Engineer: A loop glutamate, just past a helix bearing isoleucine and arginine, marks this site on the Stage 0 sporulation protein A homolog from Eubacteriales.

The target is: MYRLLIVEDDNIIAGVVSEHLARWGYEVRCTEDFSKVLEDFIRFEPHLVLMDISLPFYNGYYWCAEIRKLSRTPVIFISSAGDNMNIVMAVNMGGDDFVAKPFDLEVLRAKIQALLRRTYAYNEQTSRISTGSKRSSTPWCLAGRPSTIPSGRNSS

The starting 81-residue minibinder is: GAEEAKENYDEAKEEFLEAKEEAMNGGSEQAAKDAQDNLKEKLIAFYEAAQSLEGEEAEKLQEEMRDRMMDVMKLRALLNQ

Predicted starting complex, target first:
Amino acid sequence: MYRLLIVEDDNIIAGVVSEHLARWGYEVRCTEDFSKVLEDFIRFEPHLVLMDISLPFYNGYYWCAEIRKLSRTPVIFISSAGDNMNIVMAVNMGGDDFVAKPFDLEVLRAKIQALLRRTYAYNEQTSRISTGSKRSSTPWCLAGRPSTIPSGRNSS
Amino acid sequence: GAEEAKENYDEAKEEFLEAKEEAMNGGSEQAAKDAQDNLKEKLIAFYEAAQSLEGEEAEKLQEEMRDRMMDVMKLRALLNQ
Repeated sequence: MYRLLIVEDDNIIAGVVSEHLARWGYEVRCTEDFSKVLEDFIRFEPHLVLMDISLPFYNGYYWCAEIRKLSRTPVIFISSAGDNMNIVMAVNMGGDDFVAKPFDLEVLRAKIQALLRRTYAYNEQTSRISTGSKRSSTPWCLAGRPSTIPSGRNSS
Repeated sequence: GAEEAKENYDEAKEEFLEAKEEAMNGGSEQAAKDAQDNLKEKLIAFYEAAQSLEGEEAEKLQEEMRDRMMDVMKLRALLNQ
């Protein structure tokens, strides 16, 4: 079961996101003290963090930098219309993806699923490789390389 | 300081491993869970002690903190069997 930490000071947004993700089988925790985000991170040990940029005390970029002192845990930024976020900015700030408010909950869930798979799918990808190492399904093969084109990269 | 906090973490890790071994041999499962919680608190203390450091010293300690956060995640898996 994947653990997701939500760092969002709008309780309505945090609650709606939390309920949606819990329905899909995630274990979800929402930060309540925004001066202690790092303590929540260490104690909860999340597999992924949803990080709003506009937070009290310190912004989401600050907390992402603090998380990077400890781990490569995936971070998806939640941006407002005024933040002008894009994927290049998210990566430069240490994050892995973003969603802009207002966002579709299914789009958010799909981004979470894709990022968890990319980051932790080593076990899932290893299982698929055992059953789906069908290099015969690819029409050609370079010497010394699988004929199946592995597109996913386990990074973190 | 930060070196003392790191040593406190390393000691708490050994205490956790001993508590887990005892739990596997019929000892207290709660004692192993309590030791894991203490381990996380020592990591928090290490992080806090390292916050004022800068430059090469801070970068070295950040690497050591990352290693220990990885440990926390692996040791949680031992509790879940």

Analyst: Every structure and outcome here is computed, with nothing measured. Each trial edits the template, the best binder so far.

Engineer: Binder Val72 rests against target Glu45. Val72 to Ala: good idea or bad idea?

Analyst: Bad idea; predicted binding drops. No reliable pose emerges, but alanine may be too short to reach.

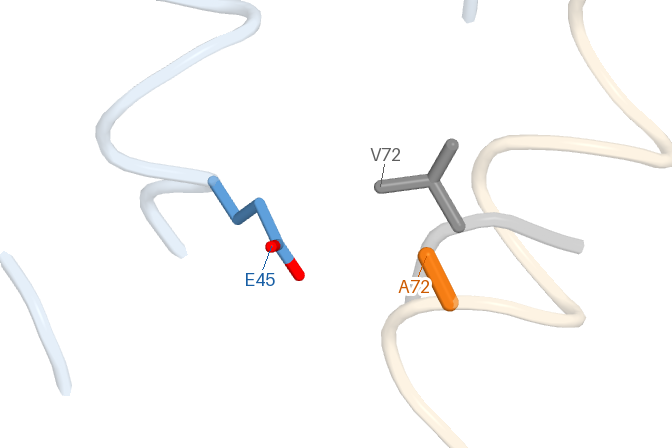
Val72 to Ala near target Glu45, with the old side chain gray, the new orange and target residues blue. In every panel, a dashed line is a polar contact in that particular model; only those that persist from model to model count as bonds in the text.

Engineer: Binder Arg76 salt-bridges target Glu45 beside Arg3. Does binding survive Arg76 to Val with Val72 to Asn?

Analyst: No, it is predicted to weaken sharply, with no settled pose. The missing bridge is a plausible cause, though either edit could contribute.

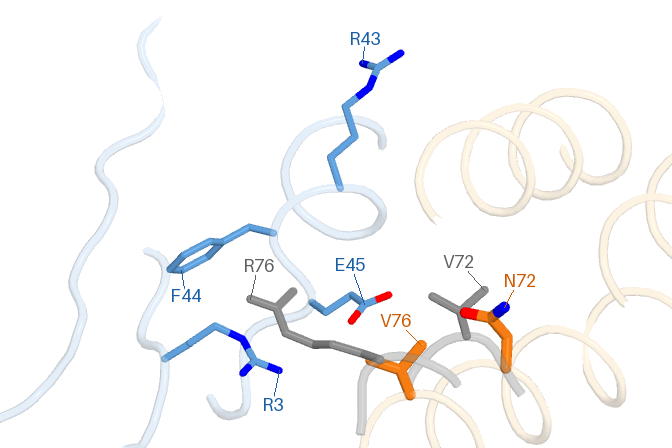
Arg76 to Val and Val72 to Asn near target Arg3 and Glu45.

Engineer: Arg76 shares its charge with nearby target Arg3. Does Arg76 to Glu hold the target more firmly?

Analyst: No, far less firmly in the prediction, and placement is uncertain. Repelling target Glu45 probably outweighs attracting Arg3.

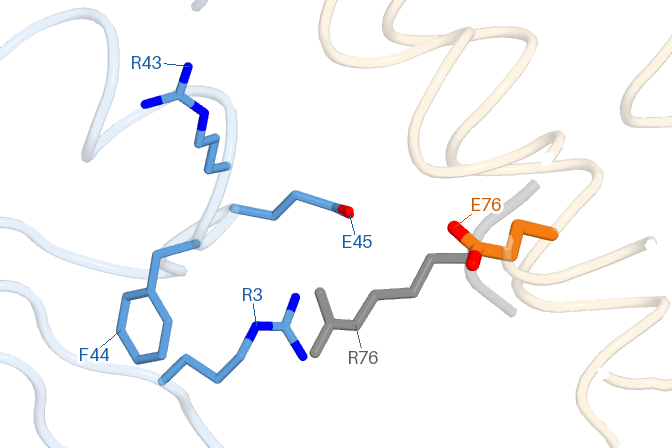
Arg76 to Glu near target Arg3 and Glu45.

Engineer: Binder Leu61 makes no lasting target contact. Is the effect of Leu61 to Ala positive, negative or null?

Analyst: Positive for predicted affinity, so Ala61 joins the template. It makes no lasting contact either, leaving the gain unexplained.

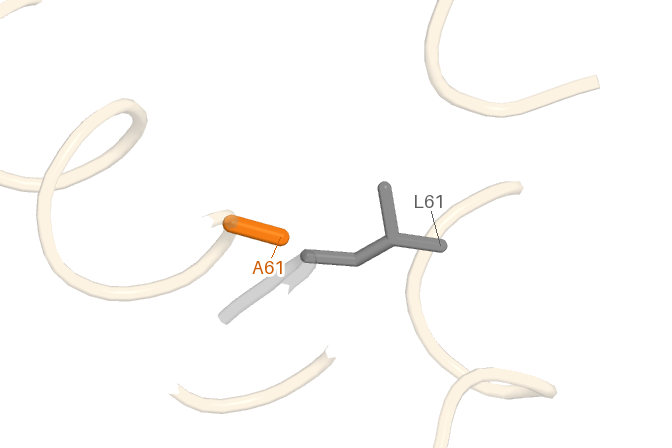
Leu61 to Ala, with no target residue close enough to draw.

Engineer: Binder Glu41 salt-bridges target Arg43, and binder Leu43 meets target Ile42. After Glu41 to Phe and Leu43 to Tyr, is binding more or less avid?

Analyst: Much less avid, as modelled, with no dependable pose. Lost charge pairing, crowding by the rings, or both may be responsible.

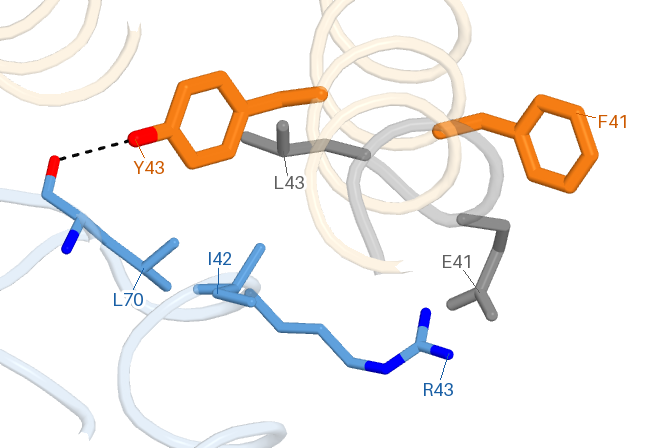
Glu41 to Phe and Leu43 to Tyr near target Ile42 and Arg43.

Engineer: Binder Lys40 bonds to target Glu45 and the Arg43 backbone; binder Gln51 hydrogen-bonds to target Glu66 and Lys69. Does Lys40 to Gln with Gln51 to Asp make a better binder?

Analyst: No, a far poorer one is predicted, its position unresolved. Glutamine lacks lysine's charge, and aspartate may repel target Glu66; their effects are inseparable here.

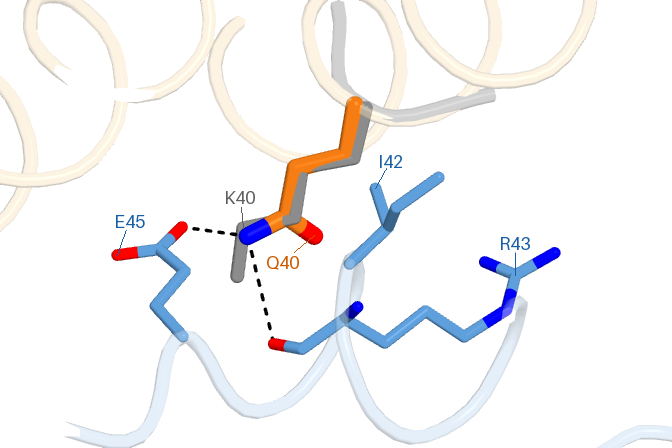
Lys40 to Gln near target Ile42, Arg43 and Glu45.

Engineer: Binder Arg66 hydrogen-bonds to the target's Arg68 backbone and touches Leu70 and Ser71. Arg66 to Met: good idea or bad?

Analyst: Bad; computed affinity falls. Methionine keeps only target Leu70. Binder Gln36 gains a hydrogen bond to target Glu45, and binder Met69 reaches Leu70, apparently without making up for the backbone bond.

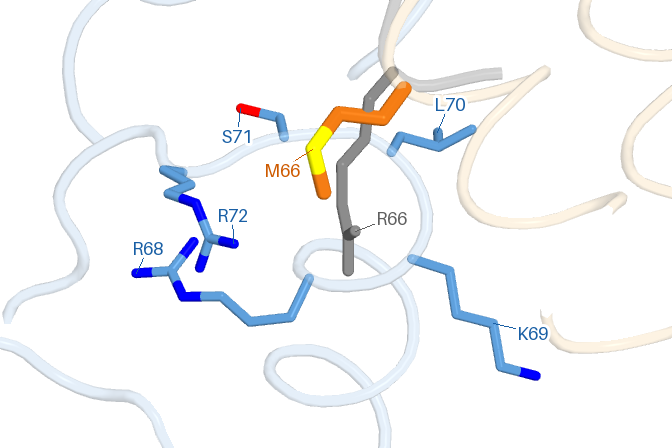
Arg66 to Met near target Arg68, Leu70 and Ser71.

Engineer: At that same backbone contact, does binding survive Arg66 to Leu intact?

Analyst: No, modelled binding weakens greatly, without a clear pose. Leucine's side chain cannot donate that hydrogen bond either, and its branching may fit worse than flexible methionine.

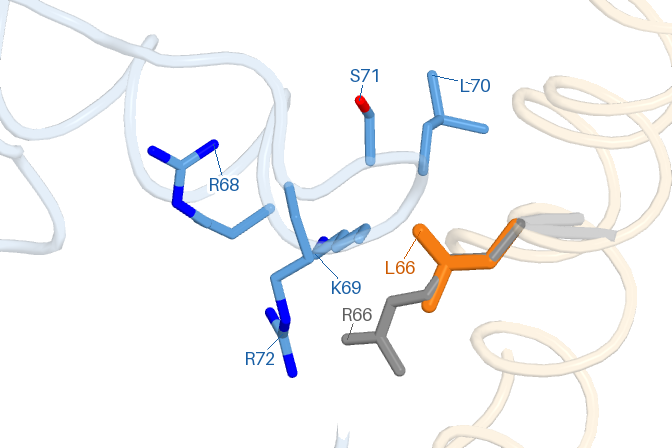
Arg66 to Leu near target Arg68, Leu70 and Ser71.

Engineer: Binder Val72 touches target Glu45, while binder Met73 grazes target Arg3, Glu45 and His47. Do Val72 to Ile and Met73 to Phe hold the target more firmly?

Analyst: Yes, more firmly by prediction, and both enter the template. Each lies against target Glu45. Larger nonpolar side chains may fill that space better, though neither earns separate credit.

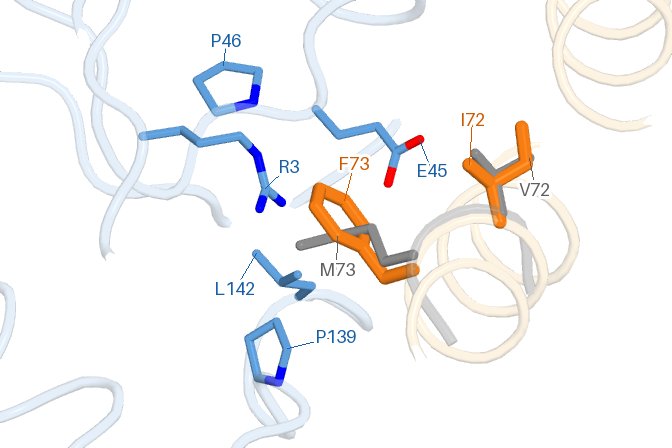
Val72 to Ile and Met73 to Phe near target Arg3, Glu45 and Pro46.

Engineer: Binder Ile44 nestles among target Glu39, Ile42 and Arg43. Is Ile44 to Glu positive, negative or null for affinity?

Analyst: Strongly negative, as computed, with no trustworthy pose. It likely sacrifices nonpolar packing while putting an acid beside target Glu39.

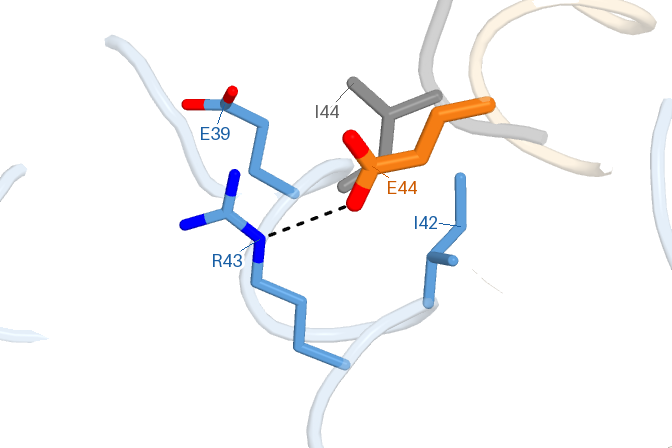
Ile44 to Glu near target Glu39, Ile42 and Arg43.

Engineer: Binder Arg76 still pairs with target Glu45. After Arg76 to Tyr, is binding more or less avid?

Analyst: Far less avid, the prediction suggests. Tyrosine touches target Arg3 and Glu45 but forms no salt bridge, so packing alone seems insufficient.

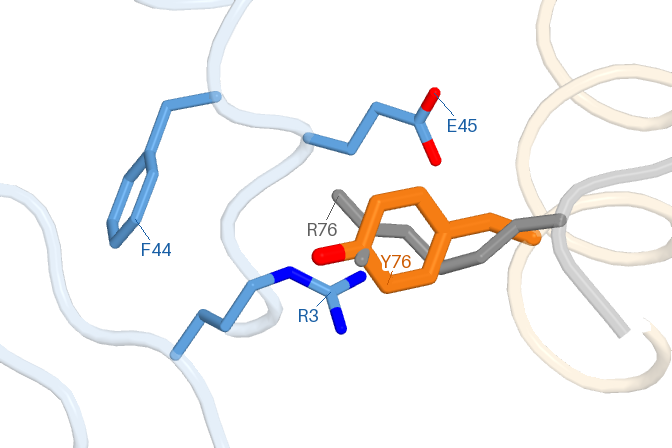
Arg76 to Tyr near target Arg3, Phe44 and Glu45.

Engineer: Binder Glu41 pairs with target Arg43, and binder Gln51 with target Glu66 and Lys69. Does Glu41 to Arg with Gln51 to Glu beat the template?

Analyst: No, it is predicted to bind much more poorly. Both positions lose their contacts, although binder Arg76 gains a bond to the target's Phe44 backbone. Like charges may repel at either edited position.

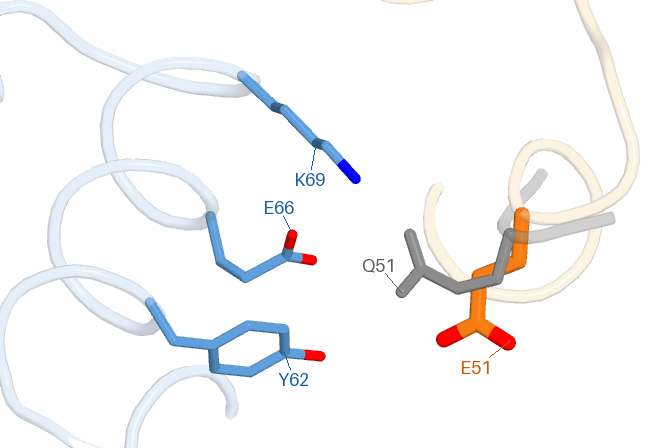
Gln51 to Glu near target Tyr62, Glu66 and Lys69.

Engineer: Binder Leu43 leans on target Ile42. Leu43 to Ile: good idea or bad?

Analyst: Bad; predicted binding drops steeply, and the pose is uncertain. Branching nearer the backbone may suit this helix or its packing less well.

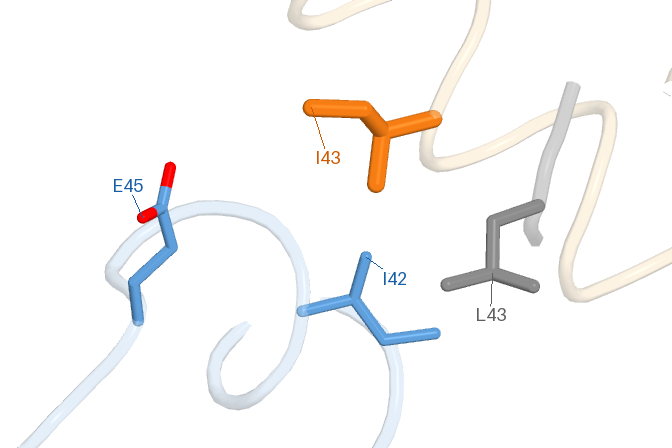
Leu43 to Ile near target Ile42 and Glu45.

Engineer: Binder Met69 touches target Phe41 and Ile42, and binder Glu41 bridges to target Arg43. Does binding survive Glu41 to Asp with Met69 to Phe?

Analyst: Yes, about intact as modelled; the template stays unchanged. Aspartate keeps the bridge, and phenylalanine keeps both contacts while adding target Ser71. Binder Phe73 reaches target His47, and binder Arg76 the target's Phe44 backbone. Conserved chemistry probably explains the tolerance.

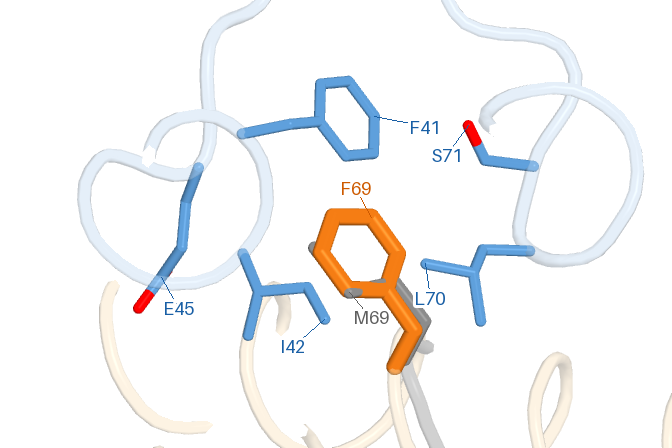
Met69 to Phe near target Phe41, Ile42 and Ser71.

Engineer: Binder Met70 has no regular target partner, whereas Glu41 has target Arg43. Do Glu41 to Lys and Met70 to Ile give a firmer hold?

Analyst: No, a much looser one is predicted. Neither new residue holds a contact, though binder Lys40 gains target Ile42 and binder Arg76 the target's Phe44 backbone. Charge reversal is the likelier cause, but is not isolated.

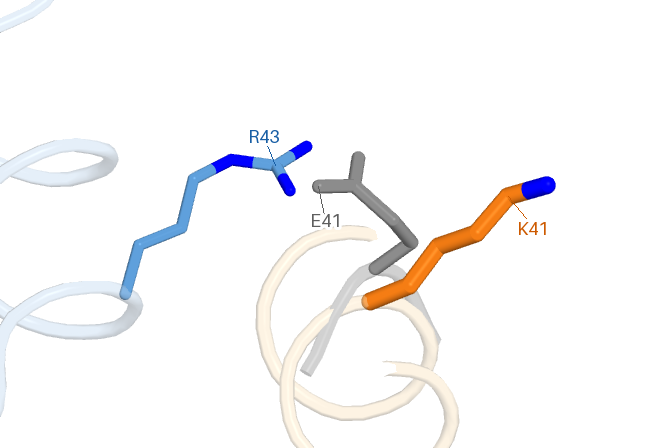
Glu41 to Lys near target Arg43.

Engineer: Binder Gln36 only brushes target Glu45. Is Gln36 to His positive, negative or null?

Analyst: Positive for computed affinity, so His36 joins the template. It also just brushes Glu45, while binder Lys40 now meets target Ile42. The benefit may be indirect.

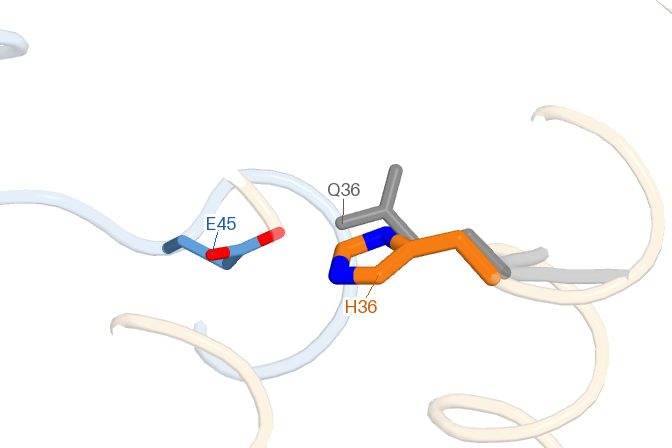
Gln36 to His near target Glu45.

Engineer: On this template, binder Leu43 still meets target Ile42. After Leu43 to Ile, is binding more or less avid?

Analyst: Less avid, by prediction. Isoleucine keeps that contact, but binder Met69 loses target Phe41 and Glu45, suggesting that the changed shape disturbs neighbouring packing.

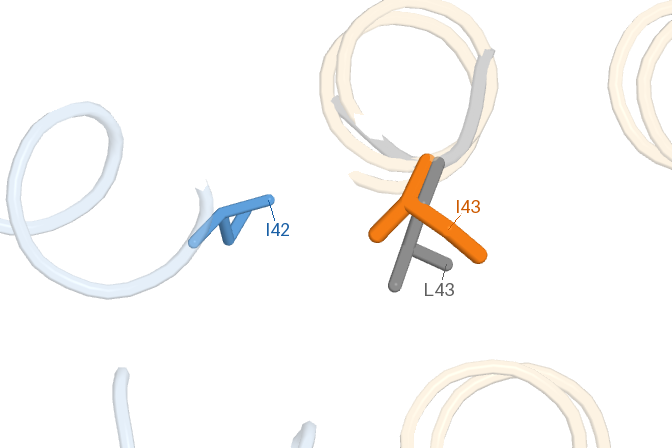
Leu43 to Ile near target Ile42.

Engineer: Binder Met69 lies against target Phe41, Ile42 and Glu45, and binder Glu41 pairs with target Arg43. Does Glu41 to Asn with Met69 to Gly make a better binder?

Analyst: No, a far poorer one is expected, with no convincing pose. Asparagine removes the charge, while glycine removes packing and may loosen the helix. Either could matter.

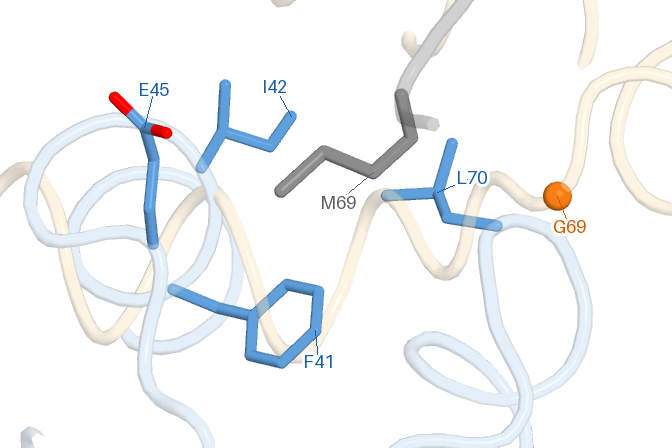
Met69 to Gly near target Phe41, Ile42 and Glu45.

Engineer: Which design comes out best?

Analyst: The one carrying Gln36 to His, Leu61 to Ala, Val72 to Ile and Met73 to Phe, predicted to bind far better than the start.

Its sequence is: GAEEAKENYDEAKEEFLEAKEEAMNGGSEQAAKDAHDNLKEKLIAFYEAAQSLEGEEAEKAQEEMRDRMMDIFKLRALLNQ

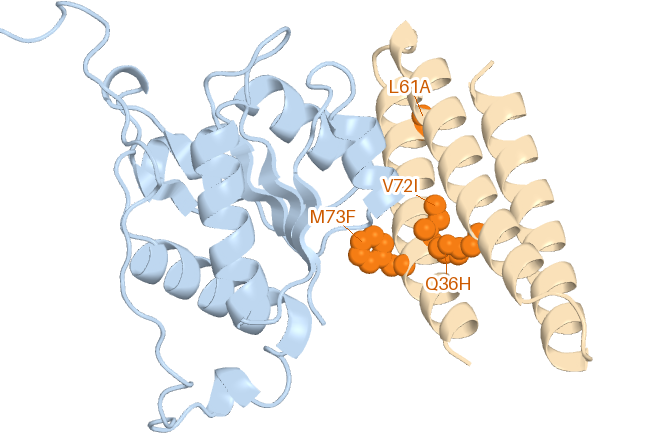
The final complex, target pale blue and binder pale orange, with side chains that differ from the start as orange spheres.

Engineer: What does this target want from a binder?

Analyst: The predictions favor a nonpolar centre ringed by polar partners, presented by the binder's second and third helices. Binder Leu43, Ile44 and Met69 cover target Ile42. Positive Lys40 and Arg76 on the binder pair with target Glu45, with bulky Ile72 and Phe73 alongside. An acid at binder position 41 meets target Arg43, binder Arg66 bonds to the target backbone, and neutral binder Gln51 spans target Glu66 and Lys69. Binder His36 and Ala61 are favored for less evident reasons.

They disfavor removing or reversing those paired charges and, on the binder, an acid at 44, isoleucine at 43, a nonpolar replacement at 66 or a smaller side chain at 72. The evidence for positions 40, 41, 51, 69 and 73 comes only from paired edits, so those preferences are less certain.